Design review of a minibinder against a bacterial heme-binding protein

The target was a bacterial heme-binding protein, with this sequence: MGVVALMLSFALPGTGQANALPEIKALPLELAIKAGLATLDECSRNNYRVSVAVVDRGGNVKALLRHDGAGAHTPDSSFKKAYTSASLGRPTMELAELLVKVPRIQALRDMNDKILILGGGLPIKLDGQLVGGIGVGGAPGDQFDETCARAGLKAIGAE

The starting binder, a 90-residue miniprotein, had this sequence: MSDDVDVTLPDDDELLDDVAPREPVVGILAVDDDGDGTPDAEVALLRDGTFAVVLTARGDVYEIEVTPDDDVEPDDAALRRIARIVLDAR

Predicted structure:
């Protein structure tokens, strides 16, 4: 004598558990490479010879891409822009503008040797989650660096 | 454009100059996607587990360094995977 009711409820992740460990989405390697190459391609179409860095949420390089003619400083500057935007969760141009508006926080640029508050760095958000950063160096103005980076984010469906 | 990747691994004495001074090359793959006798992509696996790529696209040359997750085996399948991702994304 037994009643079998077979109803399986699928709980949404994180629902109903106040002490659950946080879940963090990782930036897939394939998407990091795709974003980097789409960024390079956008810049190259405008004859900008750049380097592009894609980092994960910890600031670890997933891909570093360099146009053959990019300036020697650009592998490092692109990395630092990617690192800064991933760590602080904001475009580096927005951070640069913030330093103009609030001069007392100039020390933001000195927090460690990987910070670069110069336009061309964007956070990578997938499915509403920050998963990393992308940075571009070598275009003839930091607004053009950022434009290339946005093309890379668009190519992978990121914000 | 051909979807097939031509997987040819040269021996160590055919290493590219652009990767040789920094890390020992463990393996290399050259792909001639357009059939013109010159590789469109060359992918080298370095001893430290990173991949160095030289990609030619639309008259430009790109130098790419890819750092895979720690659980990626540094083998022939990884070389082919990186080459495919890069060529498909160009």
């Amino acid at each position: 004598m037994g009643v079998v009711a077979l109803m399986l409820s699928f709980a949404l992740p994180g629902t109903g558990q106040a002490n659950a460990l946080p879940e963090i989405k990782a930036l897939p390697l394939e998407l990091a490479i795709k974003a980097g190459l789409a960024t390079l391609d956008e810049c190259s179409r405008n004859n900008y010879r750049v380097s592009v860095a894609v980092v994960d949420r910890g600031g670890n390089v997933k891909a570093l891409l360099r146009h053959d003619g990019a300036g020697a400083h650009t592998p490092d500057s692109s990395f630092k822009k990617a690192y800064t935007s991933a760590s602080l969760g904001r475009p580096t141009m927005e951070l640069a503008e913030l330093l103009v508006k609030v001069p007392r926080i100039q020390a933001l640029r000195d927090m460690n040797d990987k910070i670069l508050i110069l336009g061309g760095g964007l956070p990578i958000k997938l499915d509403g989650q920050l998963v990393g950063g992308i940075g571009v160096g070598g275009a003839p103005g930091d607004q053009f660096d950022e434009t290339c980076a946005r093309a890379g984010l668009k190519a992978i469906g990121a914000e | 454009m051909s979807d097939d990747v031509d997987v040819t691994l040269p021996d160590d004495d055919e290493l590219l100059d652009d990767v040789a001074p920094r890390e020992p090359v463990v393996g290399i793959l050259a792909v001639d996607d357009d059939g013109d006798g010159t590789p469109d992509a060359e992918v080298a696996l370095l001893r430290d587990g990173t991949f160095a790529v030289v990609l030619t696209a639309r008259g430009d040359v790109y130098e790419i360094e890819v750092t895979p997750d720690d659980d990626v085996e540094p083998d022939d399948a990884a070389l082919r995977r990186i080459a495919r991702i890069v060529l498909d994304a160009r």

Every structure and every verdict on binding here came from computation, and none from measurement.

The first step changed binder glutamate 63 to aspartate, isoleucine 64 to valine and valine 86 to glutamine. Glu63 had paired its backbone with target Arg66, Ile64 had rested on target Leu65, and Val86 had grazed target Ile33 and Leu37. The variant ranked far worse than the start, which remained the working design. It could not be placed reliably on the target. Lost hydrophobic contact may have been responsible, but no replacement could be singled out.

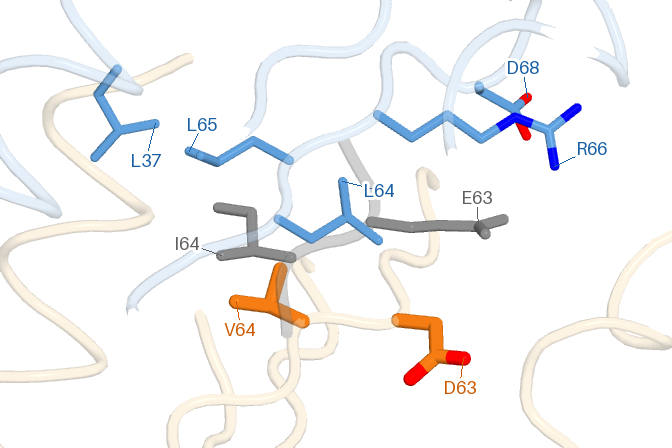
Glutamate 63 to aspartate and isoleucine 64 to valine, overlaid on the earlier pose, with old side chains gray, new ones orange, and target residues including Leu65 and Arg66 blue. In every panel, a dashed line is a polar contact in that particular model; a bond that most other predictions lack is treated as absent in the text.

The second step changed leucine 55 to lysine in the binder's third strand, where the leucine had only brushed target Leu37. The calculation strongly disfavored it and gave no dependable binding arrangement. So slight a contact explained little; the charge may instead have disturbed the binder's own packing.

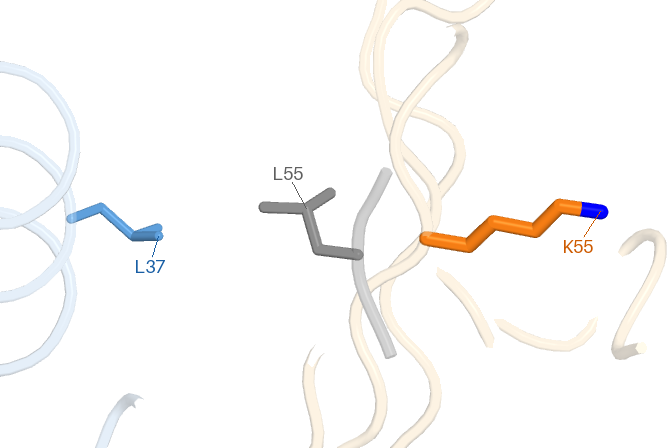
Leucine 55 to lysine, overlaid on the earlier pose beside target Leu37.

Next came glutamate 65 to proline, isoleucine 85 to methionine and arginine 90 to glutamine. Binder Glu65 had shared a backbone hydrogen bond with target Leu64, Ile85 had lain against target Glu30 and Ile33, and Arg90 had skimmed target Leu37. This combination ranked far worse, and its position was uncertain. Proline, which lacks an amide hydrogen and fits strands poorly, was a plausible but unproven cause.

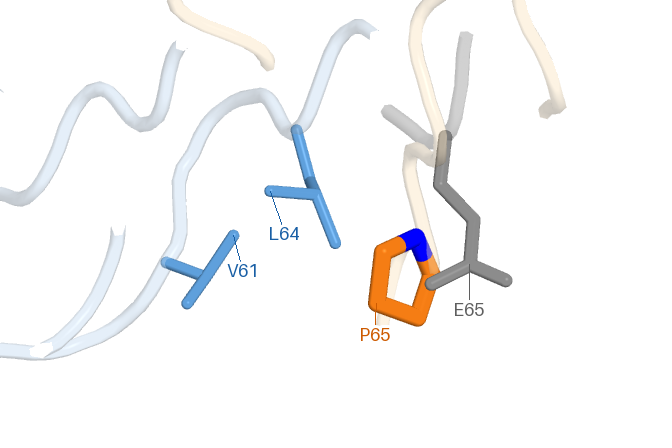
Glutamate 65 to proline, overlaid on the earlier pose near target Val61 and Leu64.

The fourth step changed isoleucine 85 to tyrosine and arginine 90 to asparagine, revisiting the binder residues that faced Glu30, Ile33 and Leu37 on the target helix. The pair was heavily disfavored, and no convincing complex emerged. A bulky tyrosine might have crowded that helix, though it was not tested alone.

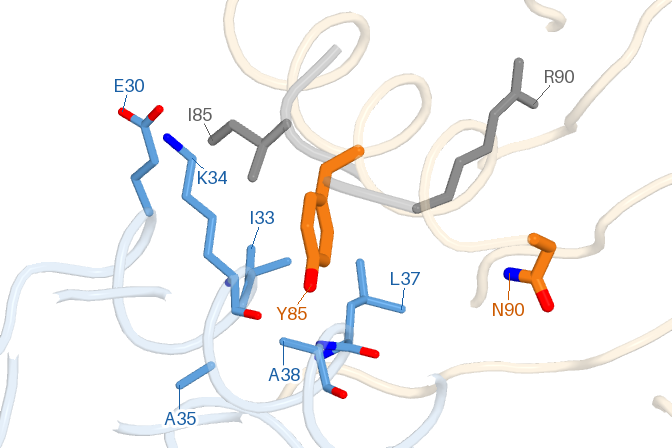
Isoleucine 85 to tyrosine and arginine 90 to asparagine, overlaid on the earlier pose along target Glu30, Ile33, Lys34 and Leu37.

The fifth step changed tyrosine 62 to glutamate in the binder's fourth strand. The tyrosine had nestled against target Leu40 and His67 and hydrogen-bonded to target Ser44. This replacement alone ranked far worse and left the docking unresolved. A flexible, charged side chain probably could not cover the surface that the aromatic ring had covered.

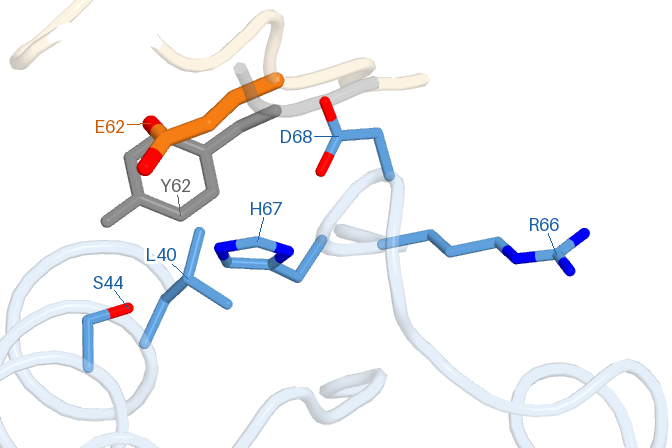
Tyrosine 62 to glutamate, with target Leu40, Ser44 and His67.

The sixth step combined isoleucine 64 to leucine with isoleucine 85 to histidine. The first isoleucine had touched target Leu65, and the second target Glu30 and Ile33. The calculation disfavored the variant by a wide margin and could not settle its placement. The more polar histidine may have suited target Ile33 poorly, but the reshaped side chain at binder position 64 could also have contributed.

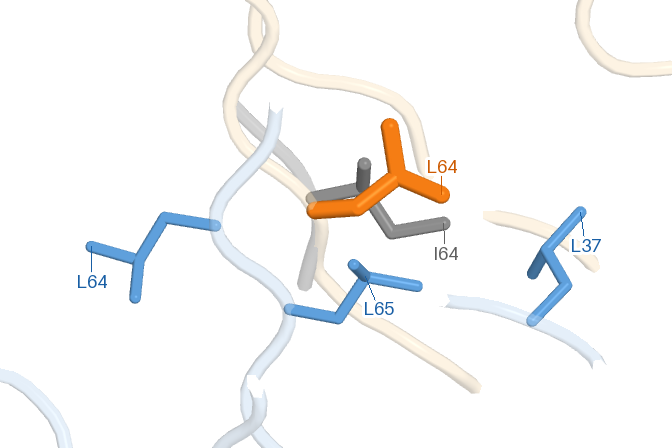
Isoleucine 64 to leucine, with target Leu37, Leu64 and Leu65.

Isoleucine 64 to methionine and valine 66 to histidine followed. Binder Ile64 had met target Leu65, while Val66 had sat against target Leu29 and Ile33. The result ranked far worse, with no trustworthy model of the complex. Both replacements removed beta-branched residues, which suit strands, so strand shape and hydrophobic fit may both have suffered.

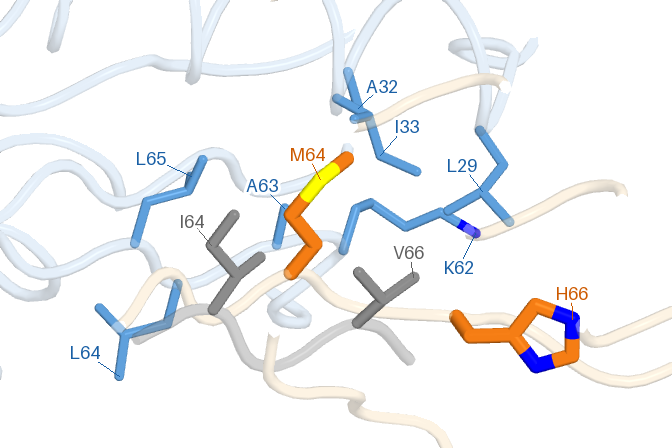
Valine 66 to histidine and isoleucine 64 to methionine, overlaid on the earlier pose near target Leu29, Ile33 and Leu65.

The eighth step changed valine 66 to phenylalanine, threonine 67 to aspartate and aspartate 69 to glutamine. Binder Val66 had contacted target Leu29 and Ile33, while Thr67 and Asp69 had held target Lys62 by a backbone hydrogen bond and a salt bridge, respectively. The set was strongly disfavored and its binding geometry was unclear. An oversized ring and the loss of the charge at position 69 were both possible reasons.

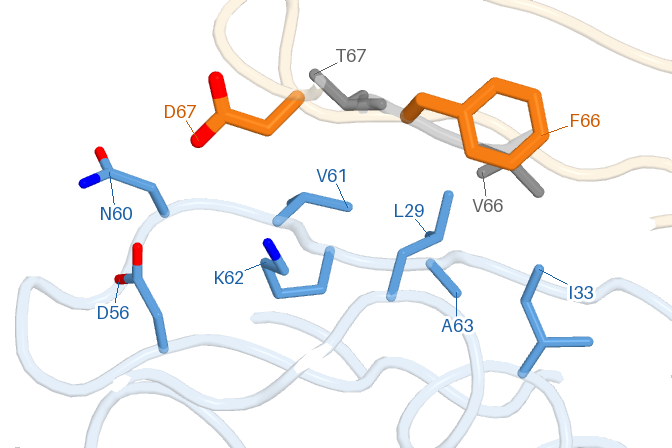
Valine 66 to phenylalanine and threonine 67 to aspartate, with target Leu29, Ile33 and Lys62.

The ninth step changed tyrosine 62 to phenylalanine, isoleucine 64 to leucine and threonine 67 to asparagine. Their target partners had been Leu40, Ser44 and His67 for the tyrosine, Leu65 for the isoleucine, and the Lys62 backbone for the threonine. The variant ranked far worse. Most contacts survived, and binder Asn67 added a hydrogen bond to the target Val61 backbone while binder Arg81 gained a salt bridge with target Glu30. Phe62, however, lacked the hydroxyl that had bonded to target Ser44. That loss may have mattered, although the other replacements could not be excluded.

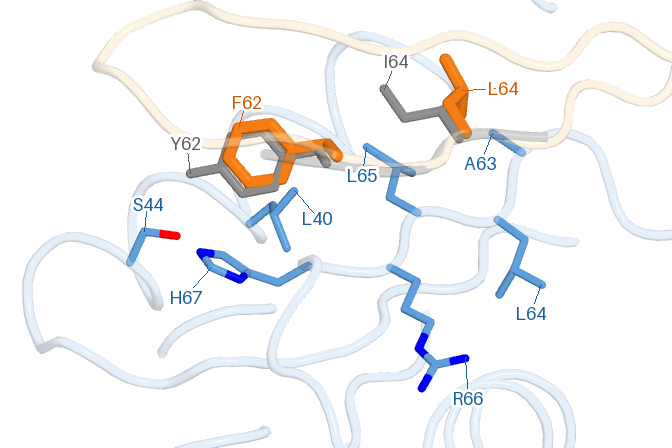
Tyrosine 62 to phenylalanine and isoleucine 64 to leucine, with target Leu40, Ser44, Leu65 and His67.

The tenth step paired aspartate 60 to arginine with glutamate 63 to alanine. Binder Asp60 had touched and hydrogen-bonded to target His67, and Glu63 had bonded to the target Arg66 backbone. The calculation sharply disfavored the pair and found no reliable fit. Arginine may have been too long to sit beside the histidine, or alanine may have weakened the strand.

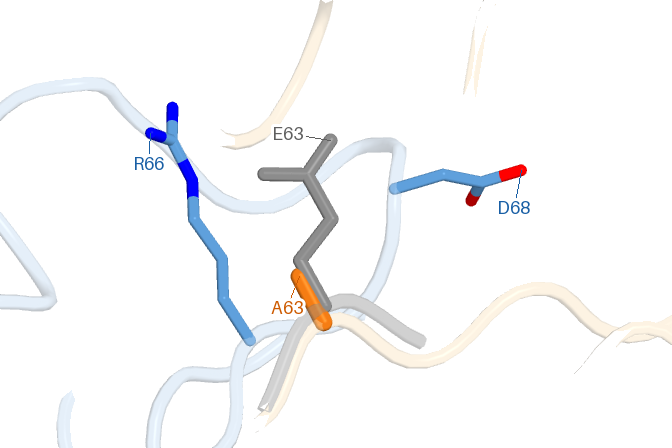
Glutamate 63 to alanine, with target Arg66 and Asp68.

The eleventh step changed only glutamate 63 to phenylalanine, at a position whose contact had been the backbone bond to target Arg66. It ranked better and became the working design. Phe63 kept that bond and laid its ring against target Arg66 and Asp68. Binder Tyr62 and Ile64 also reached target Leu37, while binder Ala89 lost touch with target Lys34. The ring probably helped by adding side-chain packing to the strand pairing.

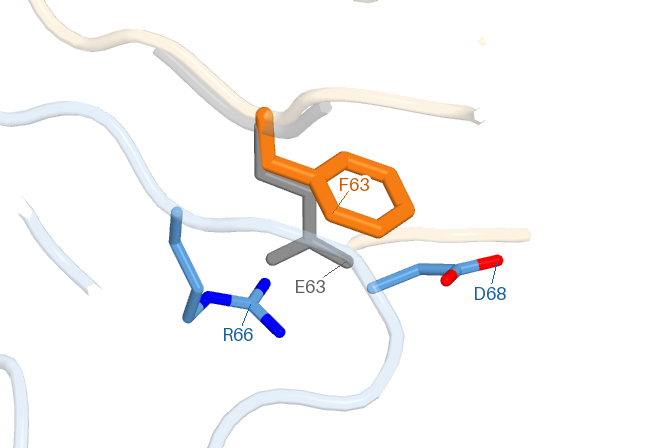
Glutamate 63 to phenylalanine, with target Arg66 and Asp68.

Valine 61 to threonine and valine 66 to alanine came next. Binder Val61 had touched target Asp68 and bonded to its backbone, and Val66 had leaned on target Leu29 and Ile33. The calculation favored the pair, and both were carried forward. Thr61 retained the valine's contacts, whereas Ala66 reached only target Leu29. Binder Thr67 gained a hydrogen bond to the target Val61 backbone, and binder Asp69 met target Pro28 and bonded to the target Leu29 backbone, though several contacts with target Leu37 disappeared. The smaller alanine may have let the neighboring loop settle closer, but its effect was not separated from the threonine's.

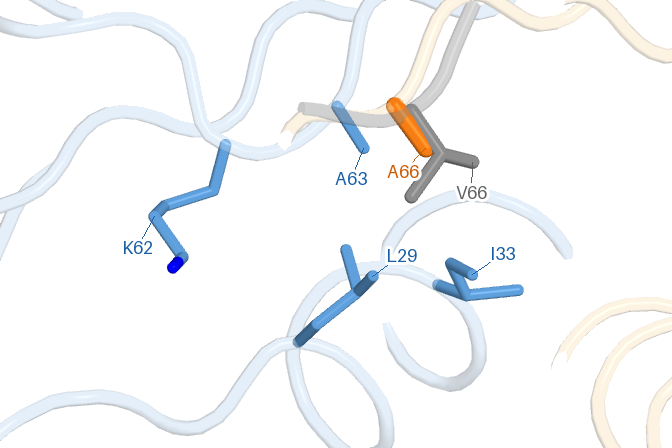
Valine 66 to alanine, with target Leu29, Ile33 and Lys62.

The thirteenth step changed aspartate 18 to methionine and glutamate 65 to lysine. Asp18, in the binder's first helix, had made no lasting target contact, and Glu65 had paired with target Leu64. The ranking was essentially unchanged, and neither replacement was kept. Lys65 preserved the backbone bond, which likely explained why a reversed charge was tolerated. Binder Phe63 and Ala89 lost their packing against target Arg66 and Lys34, respectively.

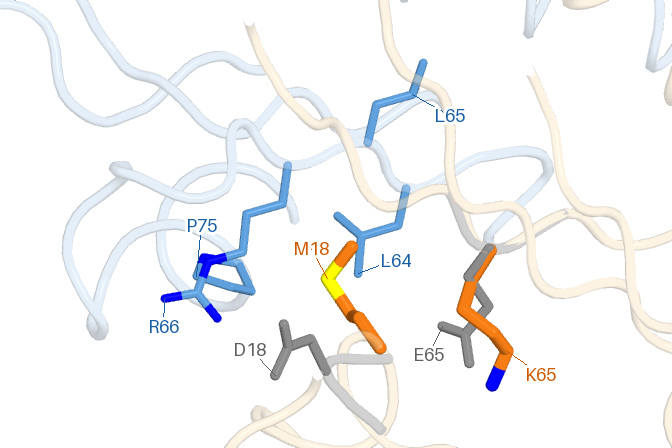
Glutamate 65 to lysine and aspartate 18 to methionine, with target Leu64, Leu65 and Arg66.

The fourteenth step changed aspartate 60 to tyrosine, where the aspartate had rested against target His67. It ranked worse than the working design. Tyr60 still met His67, and also touched target Ser44 and hydrogen-bonded to its backbone. Binder Arg58 and Tyr62 gained contacts with target Asp41, while binder Ala89 parted from target Lys34. These changes, mostly gains, did not explain the decline.

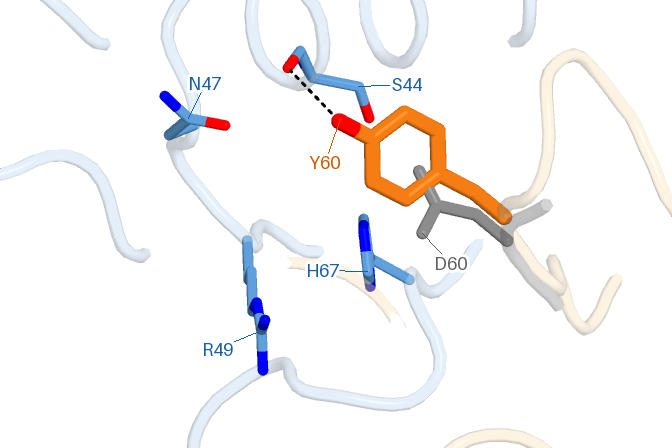
Aspartate 60 to tyrosine, with target Ser44 and His67.

The fifteenth step changed valine 19 to methionine, alanine 41 to valine and leucine 79 to methionine, in the binder's first helix, second strand and second helix. None had touched the target consistently. The trio was favored by the calculation and joined the working design. The new residues made no steady contact either, and binder Val86 lost its packing against target Ile33. The interface offered no explanation, although better packing within the binder was possible.

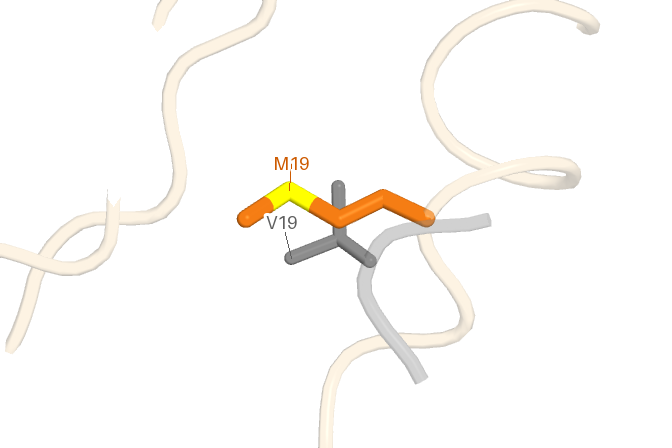
Valine 19 to methionine, with no target residue near enough to be drawn.

The sixteenth step changed isoleucine 64 to leucine and arginine 90 to tryptophan. Binder Ile64 had lain on target Leu65, and Arg90 had just reached target Leu37. The variant ranked worse and was set aside. The leucine still met target Leu65, and Trp90 spread across target Leu37, Leu40 and Asp41, but binder Glu65 and Ala89 lost packing against target Leu64 and Lys34. The new side chains may have nudged their neighbors out of place.

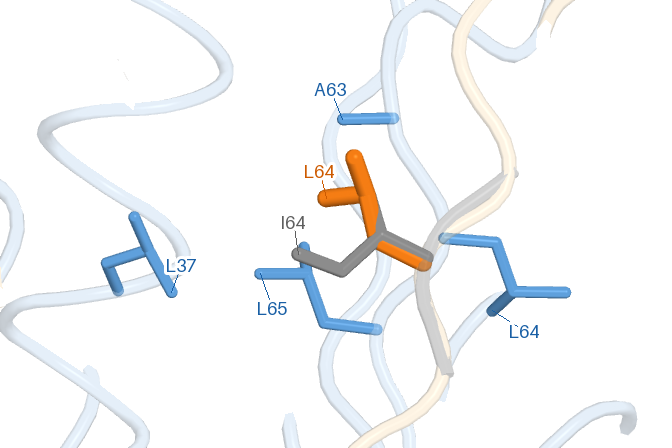
Isoleucine 64 to leucine, with target Leu37, Ala63, Leu64 and Leu65.

The best design was the one from the fifteenth step, carrying Met19, Val41, Thr61, Phe63, Ala66 and Met79. It ranked far better than the start, and its interface was predicted with confidence.

Its sequence was: MSDDVDVTLPDDDELLDDMAPREPVVGILAVDDDGDGTPDVEVALLRDGTFAVVLTARGDTYFIEATPDDDVEPDDAAMRRIARIVLDAR

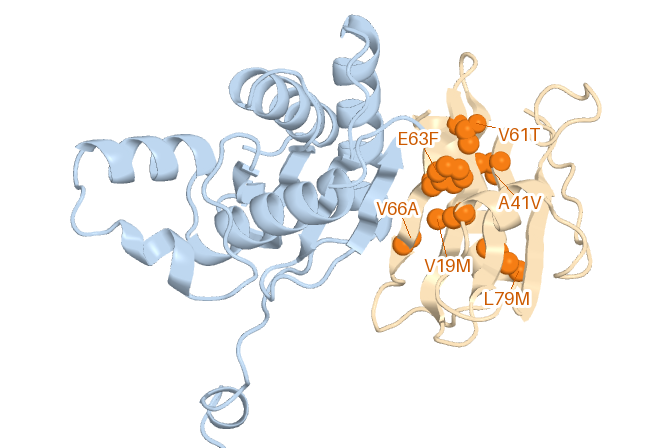
The whole final complex, with the target pale blue, the binder pale orange and the side chains that differ from the start as orange spheres.

The predictions favored a binder strand whose positions 61, 63, 65 and 67 paired with the backbone of target Asp68, Arg66, Leu64 and Lys62. Along it, they preferred tyrosine at 62 against target Leu40, Ser44 and His67, and phenylalanine at 63 over target Arg66 and Asp68. The best design also kept isoleucine at 64 on target Leu65 and put a small alanine at 66 by target Leu29, introduced together with threonine at 61. At the flanks, binder Arg58 and Asp69 formed salt bridges with target Asp41 and Lys62, while the nonpolar Ile82, Ile85 and Ala89 of the binder covered the target helix.

The calculation disfavored lysine at binder position 55, glutamate at 62 and tyrosine at 60, each on its own. Proline at 65, rings at 66 and replacements of Ile64 or Ile85 ranked worse wherever they appeared, though they were tested only in combinations. Extra contacts did not reliably improve predicted binding, and the favored designs all left the strand pairing and Tyr62 intact.